# Side-chain requirements of a minibinder against a hemerythrin-like protein

The surface covered by the binder comprised the N-terminal loop and neighbouring helices of a hemerythrin-like protein from *Magnetospirillum* sp. SS-4. It combined exposed backbone groups with nonpolar and polar side chains.

Target sequence: MRIFWQESMCLGVPALDDDHRRLVVLLDQVCLALQGRNLPGAGRAVEEFIDALGLHFAHEERLIDQFGGDADERHRDGHAETLGLVERLREAIIDAADHALAITLASDLITQWITRLFHHDSDLVRHLKAPSSAGEPATPAAQPAERPMTRPRIS

Starting minibinder, 76 residues: QGISVKEESLRAALNFALTIADEFKDDPENRLPIDFVAYQMKMNFGLSDEEFEKLKKLNYDELAKKAIEYYEKALQ

Folding the sequences together gives this model.
């Protein structure tokens, strides 16, 4: 599968939107290299994607630390799950040289990451824009009850 | 089974559309996933701008049905 940036993905926070735009481009470079059966190119692209993803997750976690303690654990768990899937993709490309598995894992990663974007990053943006949130703790019940996310359900 | 790279890519695009449609089917007022999936279908299945605009008006069940239809057409 190819993945293409669309402006409707913008959350209205320029720093996060710039990160997401870069991540879509890098993830598509992995997919394009796999379609061309270019495992060395896919290996370089996935390493760049991992580095960019780690910096982006650190940026999100710093923003969460400013505004919500209990929402922080759910976001960190989601980040750990995504990083785990990316590591499996890296291993399939670099260690196993398993092209069919790499295509499957890249598809799973696209689906998991996009689902997370529509659920979790939108919730983060709501917290950043909430009135008077700078001096008050976030209410835990508002986030976990609305859209729980423990592990992606992708078949 | 020896599936071509093109067929593998089209199947992945189908499975993406079906998964997102199923994930968000209980939130029909949220149109953002529909807009995104419709665009990915346009780009991966080679759809026209007219077909894309029609997809953006669908509900999640209709979008899933269209994804199957366009996948089957793209294999022919």
């Amino acid at each position: 599968m190819r993945i293409f940036w669309q402006e409707s993905m913008c959350l209205g926070v320029p720093a996060l939107d710039d990160d997401h735009r870069r991540l879509v481009v890098l993830l598509d470079q992995v997919c394009l290299a796999l379609q061309g059966r270019n495992l060395p190119g896919a290996g370089r692209a996935v390493e760049e994607f991992i580095d960019a993803l780690g910096l982006h997750f650190a940026h999100e976690e710093r923003l969460i630390d400013q505004f919500g303690g209990d929402a922080d654990e759910r976001h960190r768990d989601g980040h750990a799950e995504t990083l785990g899937l990316v590591e499996r993709l890296r291993e399939a490309i670099i260690d196993a040289a398993d092209h069919a598995l790499a295509i499957t894992l890249a598809s799973d990663l696209i689906t998991q990451w996009i689902t997370r974007l529509f659920h979790h990053d939108s919730d983060l943006v709501r917290h950043l824009k909430a009135p008077s949130s700078a001096g008050e703790p976030a209410t835990p019940a508002a986030q976990p009850a609305e859209r729980p996310m423990t592990r992606p359900r992708i078949s | 089974q020896g599936i071509s790279v093109k067929e593998e890519s089209l199947r992945a695009a189908l499975n993406f559309a079906l998964t997102i449609a199923d994930e968000f089917k209980d939130d029909p007022e949220n149109r953002l996933p529909i807009d995104f999936v419709a665009y990915q279908m346009k780009m991966n299945f080679g759809l026209s701008d007219e077909e894309f605009e029609k997809l953006k008006k669908l509900n999640y069940d209709e979008l899933a049905k269209k994804a199957i239809e366009y996948y089957e057409k793209a294999l022919q």

The binder's first helix lay mainly along target I110 to H119, while its second faced target M1 to M9 and reached F118. All structures and binding outcomes described here were predicted rather than measured. Each variant was compared with the parent sequence, the best design up to that point, and its mutations were carried forward only where stated.

## 1. A12V/F16I/L32V/F52Y

With A12V/F16I/L32V/F52Y, predicted binding deteriorated sharply. In the parent sequence, A12 had touched target M1, F16 had nestled among target M1, I110, T111 and I114, and L32 had met target S8 and F118; F52 was peripheral. The variant could not be placed reliably, and no single mutation could be blamed.

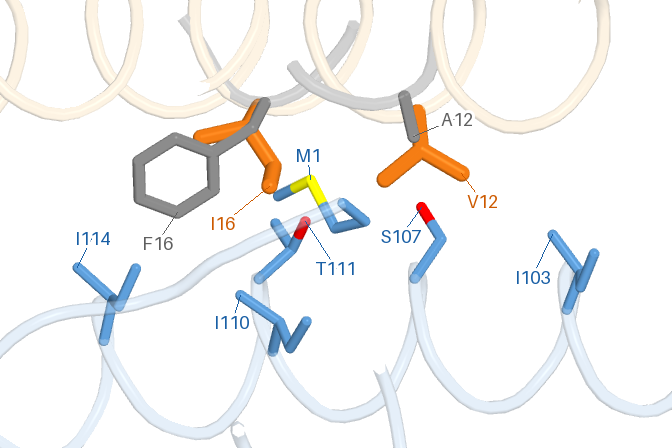
F16I and A12V near target M1, I110 and I114, with old side chains gray, new ones orange and target residues blue. The close-ups each come from a single predicted structure, whose polar contacts are dashed; the text counts only contacts that most of the models share.

## 2. N44F

The predicted affinity conferred by N44F fell far below that of the parent sequence. N44, in the binder's second helix, had hydrogen-bonded to the backbone of target R2. A phenylalanine side chain cannot do so, which may explain why no credible complex emerged.

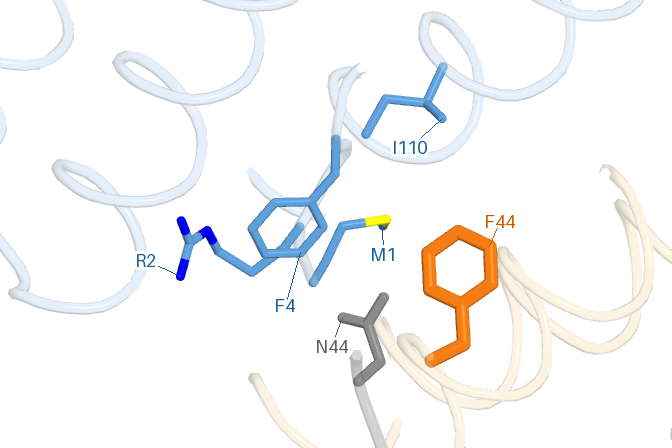
N44F beside target M1, R2 and F4.

## 3. D27H

Introducing D27H gave a weaker predicted binder. Neither side chain at this loop position engaged the target consistently. The binder shifted and its F16 lost target I114, but the contacts did not reveal why.

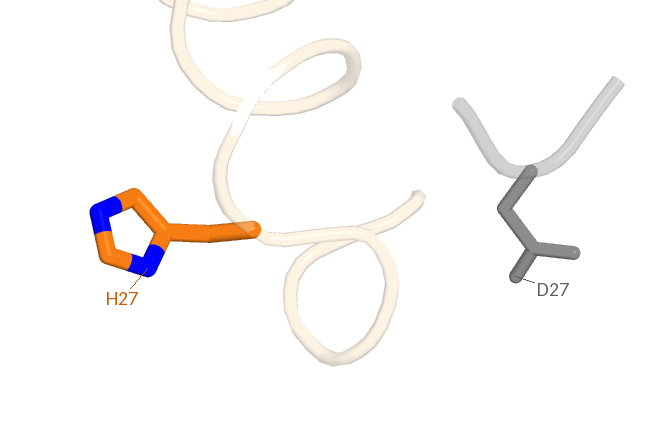
D27H, with the old binder overlaid on the new pose and no target residue close enough to draw.

## 4. F16A

For F16A, modelled binding deteriorated severely. Alanine removed the ring that had bridged target M1 and the helical patch of I110, T111 and I114. The binder's placement became uncertain, suggesting that this buried bulk served as an anchor.

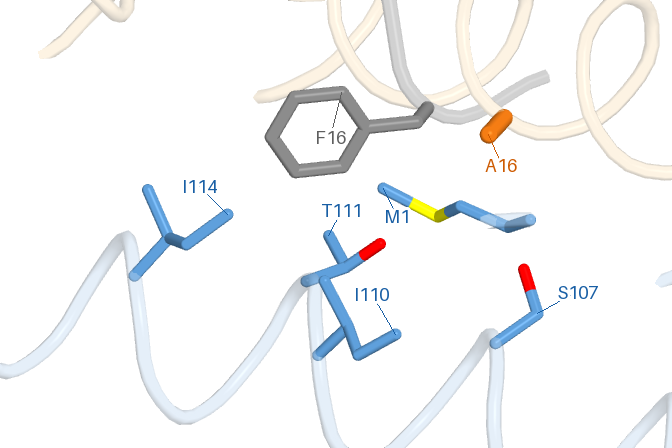
F16A among target M1, I110, T111 and I114.

## 5. E8A

The computed affinity conferred by E8A exceeded that of the parent sequence. The first-helix glutamate had only grazed target I103, whereas alanine rested against target A100, and binder I20 and E23 gained packing against target T115 and H119, respectively. Removing a charge from a nonpolar patch probably helped. E8A was carried forward.

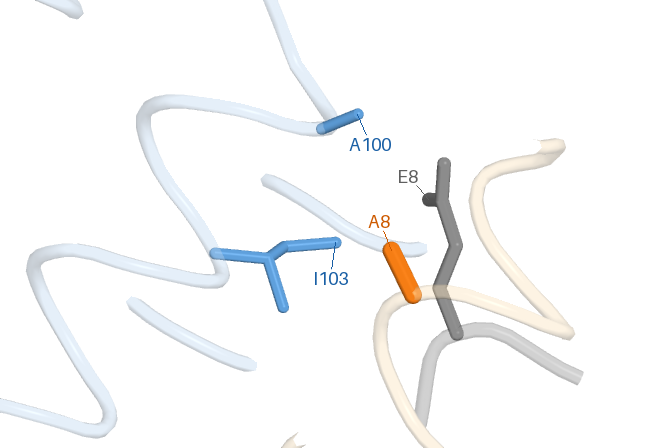
E8A facing target A100 and I103.

## 6. E23D

Substituting E23D produced a much weaker binder in the prediction. Glutamate had lain against target T115 and H119, hydrogen-bonding to the histidine. The shorter aspartate bonded to T115 instead, the binder moved, and its F24 left target F118. Since charge was conserved, reach appeared to matter.

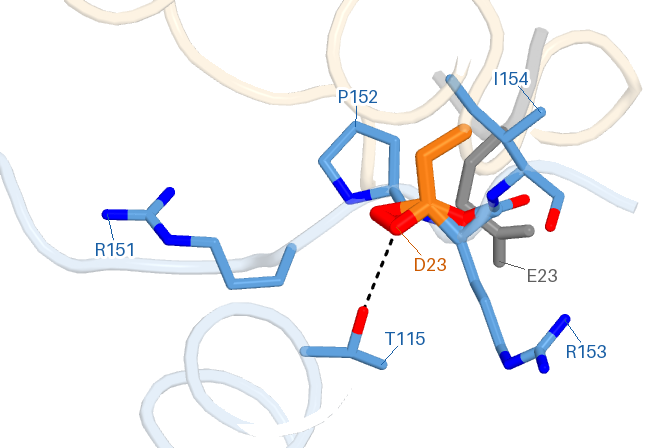
E23D near target T115 and R151 to I154, with the old binder overlaid on the new pose.

## 7. I3F/F16D

With I3F/F16D, expected binding worsened greatly. Binder D16 hydrogen-bonded to target S107 and T111, while the loop mutation I3F gave up a marginal contact with target A100. Polar bonds apparently could not replace aromatic packing, consistent with F16A, although I3F may have contributed.

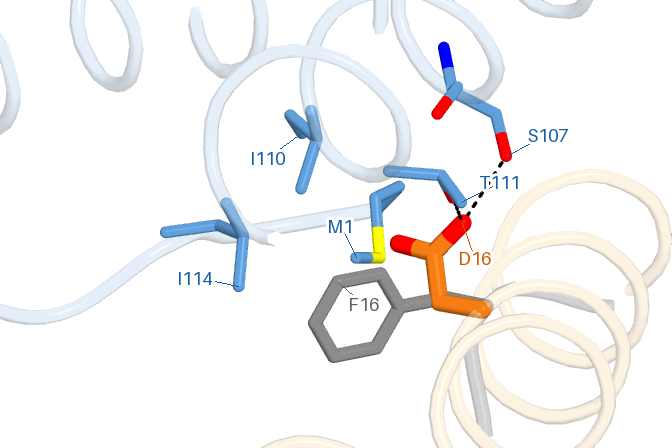
F16D beside target S107, T111 and I114.

## 8. A8D/Y39F/Q40N/L75Q

The modelled affinity of A8D/Y39F/Q40N/L75Q trailed that of the parent sequence by a wide margin. No dependable complex remained to compare with the earlier contacts of Y39 and Q40 along the target's N-terminal loop. Returning a charge to the vicinity of target A100 was a plausible cause, but was not isolated.

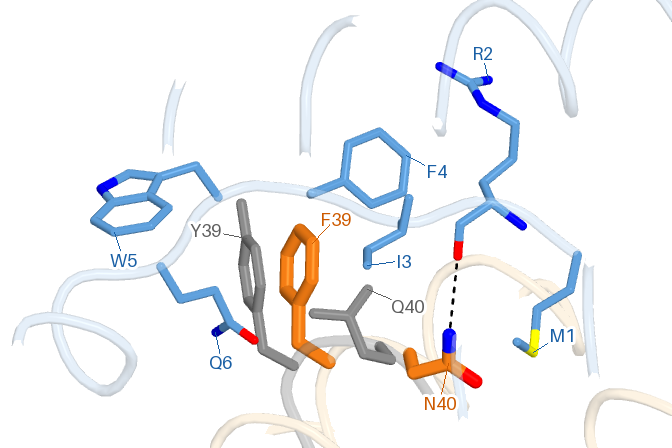
Q40N and Y39F along target M1 to Q6.

## 9. A8I

Swapping in A8I left the binder predicted to bind much like the parent sequence. Isoleucine leaned on target I103 instead of A100, apparently trading one nonpolar contact for a comparable one. Alanine was retained.

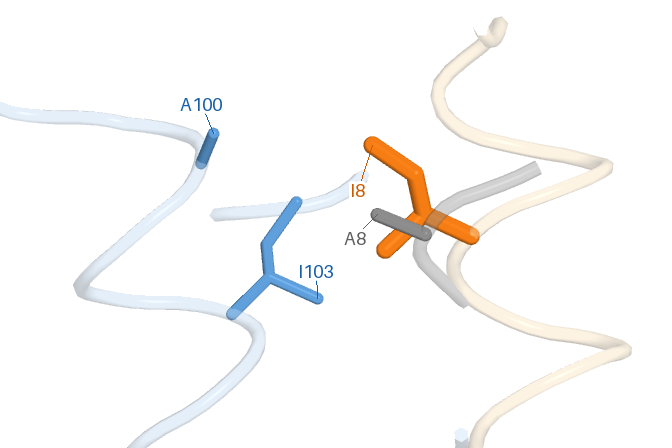
A8I beside target A100 and I103.

## 10. P33G

For P33G, computed binding declined. Glycine lost the proline's contact with target F118, and the binder repositioned, its R31 bonding to the backbone of target S8 while its F24 left target H119. Proline may have supplied rigidity to the second helix as well as packing.

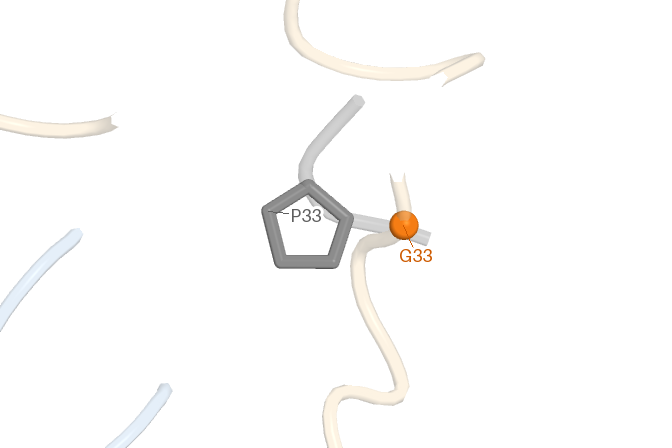
P33G, with the old binder superimposed on the new pose and no target residue within drawing distance.

## 11. I3V

The expected affinity conferred by I3V roughly equalled that of the parent sequence. This loop isoleucine had merely brushed target A100, so valine's lack of a lasting contact probably cost little. The mutation was not kept.

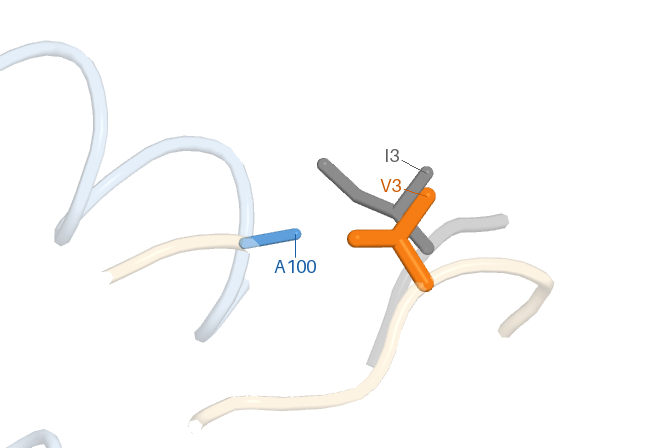
I3V near target A100.

## 12. F24Y/N44F

Introducing F24Y/N44F yielded a far weaker predicted binder. Tyrosine added a hydroxyl to a ring that had met target F118 and H119, and N44F again removed the amide bonded to target R2. No reliable arrangement emerged, as with N44F alone, so the effect of F24Y stayed unresolved.

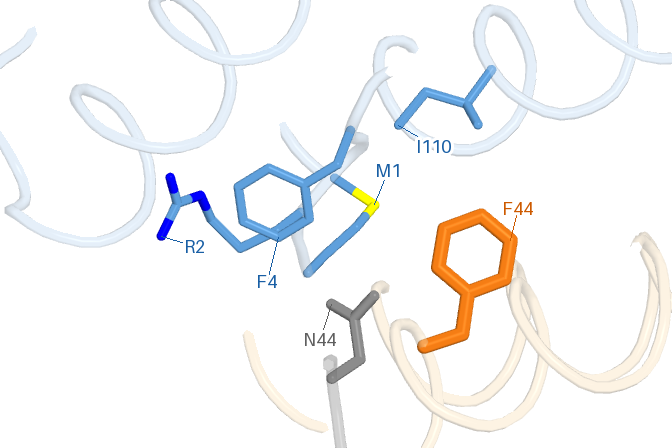
N44F near target M1, R2, F4 and I110.

## 13. S9A/F24Y/L32Y/P33A

With S9A/F24Y/L32Y/P33A, predicted binding fell steeply. Binder A9 still contacted target M1 and Q35. However, binder F24, L32 and P33 had all pressed against target F118, and of their replacements only Y24 even skimmed it. Dispersal of this hydrophobic cluster was a likely, though collective, cause.

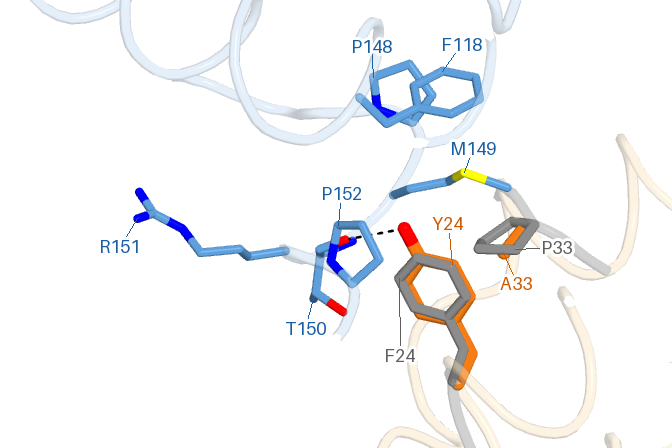
F24Y and P33A near target F118 and P148 to P152, with the old binder overlaid on the new pose.

## 14. D35E/Q40N

The predicted affinity conferred by D35E/Q40N surpassed that of the parent sequence. In the second helix, Q40 had touched target I3 and hydrogen-bonded to the backbone of target F4; the shorter N40 bonded to that of target R2. Binder position 35 remained at the fringe of target Q6. The relocated bond may have seated the loop better, but neither mutation was tested alone. Both were carried forward.

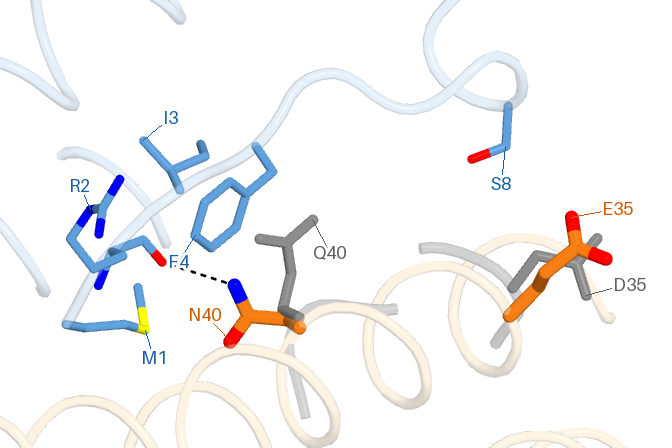
Q40N and D35E near target M1 to F4 and S8.

## 15. A12M/P33L/F36W/M43L

Substituting A12M/P33L/F36W/M43L made the modelled binder much weaker. Binder A12 had adjoined target S107, P33 and M43 had met target F118 and F4, respectively, and F36 had sat among target Q6, M9, I114 and F118. Added bulk may have crowded the interface, although there was no trustworthy structure to inspect.

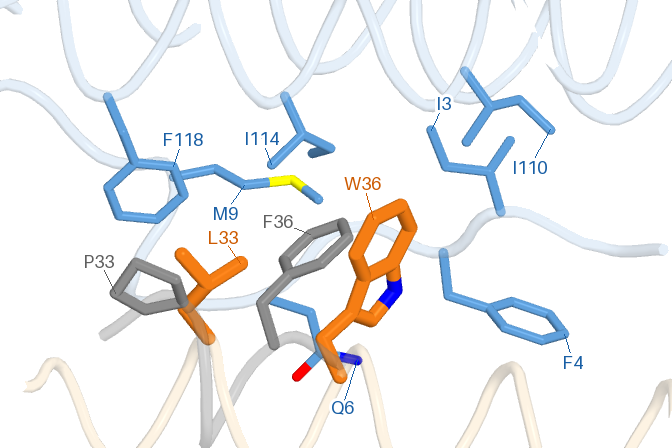
F36W and P33L near target M9, I114 and F118.

## 16. E23S/N44W

For E23S/N44W, computed binding deteriorated heavily. Serine scarcely reached target T115 and H119, while tryptophan touched target M1 but lost the backbone bond to R2. Both losses echoed earlier single mutations at these positions, and either could have contributed.

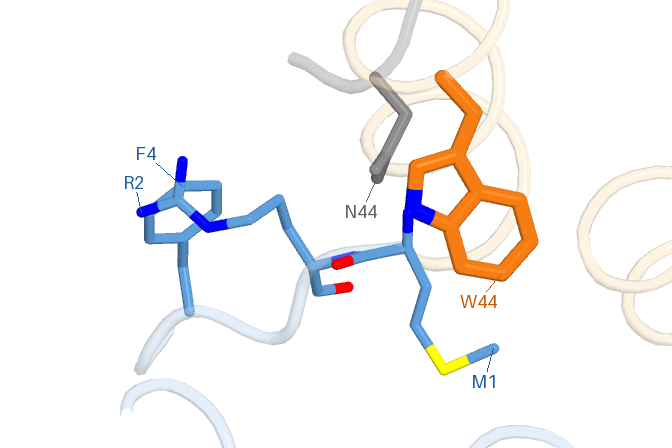
N44W beside target M1, R2 and F4.

## 17. A8L/S9H/Y39T/N44Q

The expected affinity of A8L/S9H/Y39T/N44Q lagged far behind that of the parent sequence. Binder L8 preserved alanine's contacts, and H9 gained a bond to the backbone of target M1. However, T39 lost target F4 and Q44 lost target R2, which together perhaps outweighed that gain.

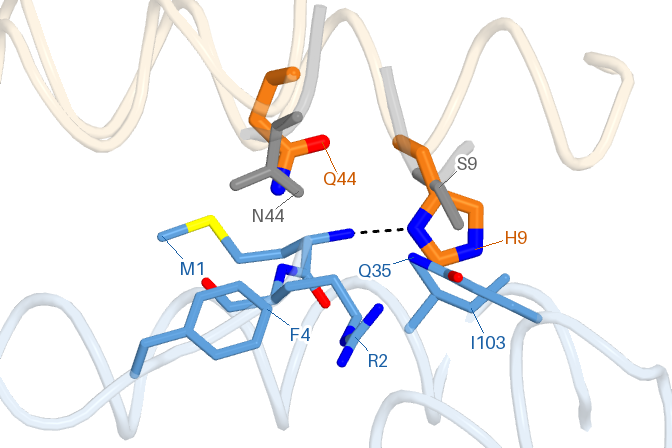
S9H and N44Q near target M1, R2, Q35 and I103.

## 18. L32G/F36M/Y39F/L75Q

Swapping in L32G/F36M/Y39F/L75Q gave a stronger predicted binder. The binder shifted, and its position 32 exchanged packing against target F118 for a backbone hydrogen bond to target Q6. Flexible M36 lay against target I3, F4 and I114, and F39 kept target F4 while trading Q6 for R2. Binder N30 gained a bond to the backbone of target F118, whereas Q75 stayed outside the interface. The second helix seemingly fitted the target loop better, though no mutation could be credited individually. All were kept.

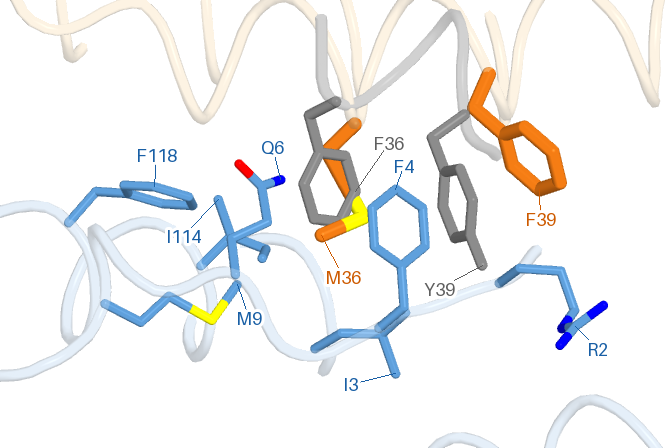
F36M and Y39F near target R2, I3, F4 and I114.

## What the predictions favored

The best design, E8A/L32G/D35E/F36M/Y39F/Q40N/L75Q, had a confidently modelled interface and was predicted to bind far better than the starting minibinder.

Final sequence: QGISVKEASLRAALNFALTIADEFKDDPENRGPIEMVAFNMKMNFGLSDEEFEKLKKLNYDELAKKAIEYYEKAQQ

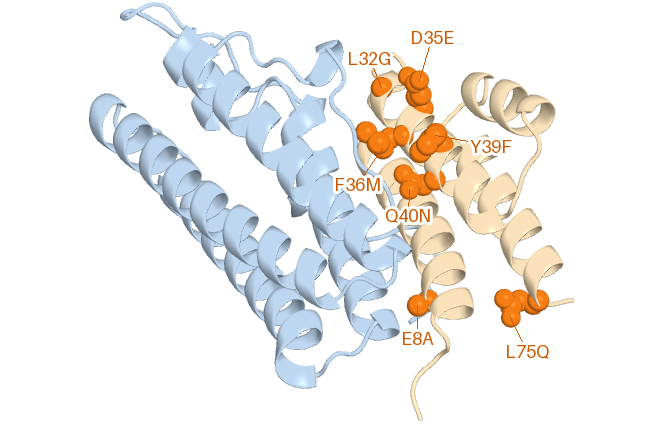
The final complex, with the target pale blue, the binder pale orange and side chains differing from the start as orange spheres.

On the binder's first helix, the predictions favored aromatic F16 between target M1 and I114, a nonpolar alanine or isoleucine at position 8, and the reach of E23 toward target T115. Binder F24 and P33 supplied nonpolar cover for target F118.

Along the target's N-terminal loop, they favored backbone hydrogen bonding beside hydrophobic packing, provided by binder G32, M36, F39 and N40. These were supported only in combination, and Y39F and Q40N also occurred in a much poorer variant. Every variant replacing binder N44 fared badly, although its bond to target R2 was absent from the final interface.

The changes to avoid, according to the predictions, were shrinking or charging binder F16, shortening E23, placing an acid at position 8, putting an aromatic ring at position 44, and stripping the packing around target F118.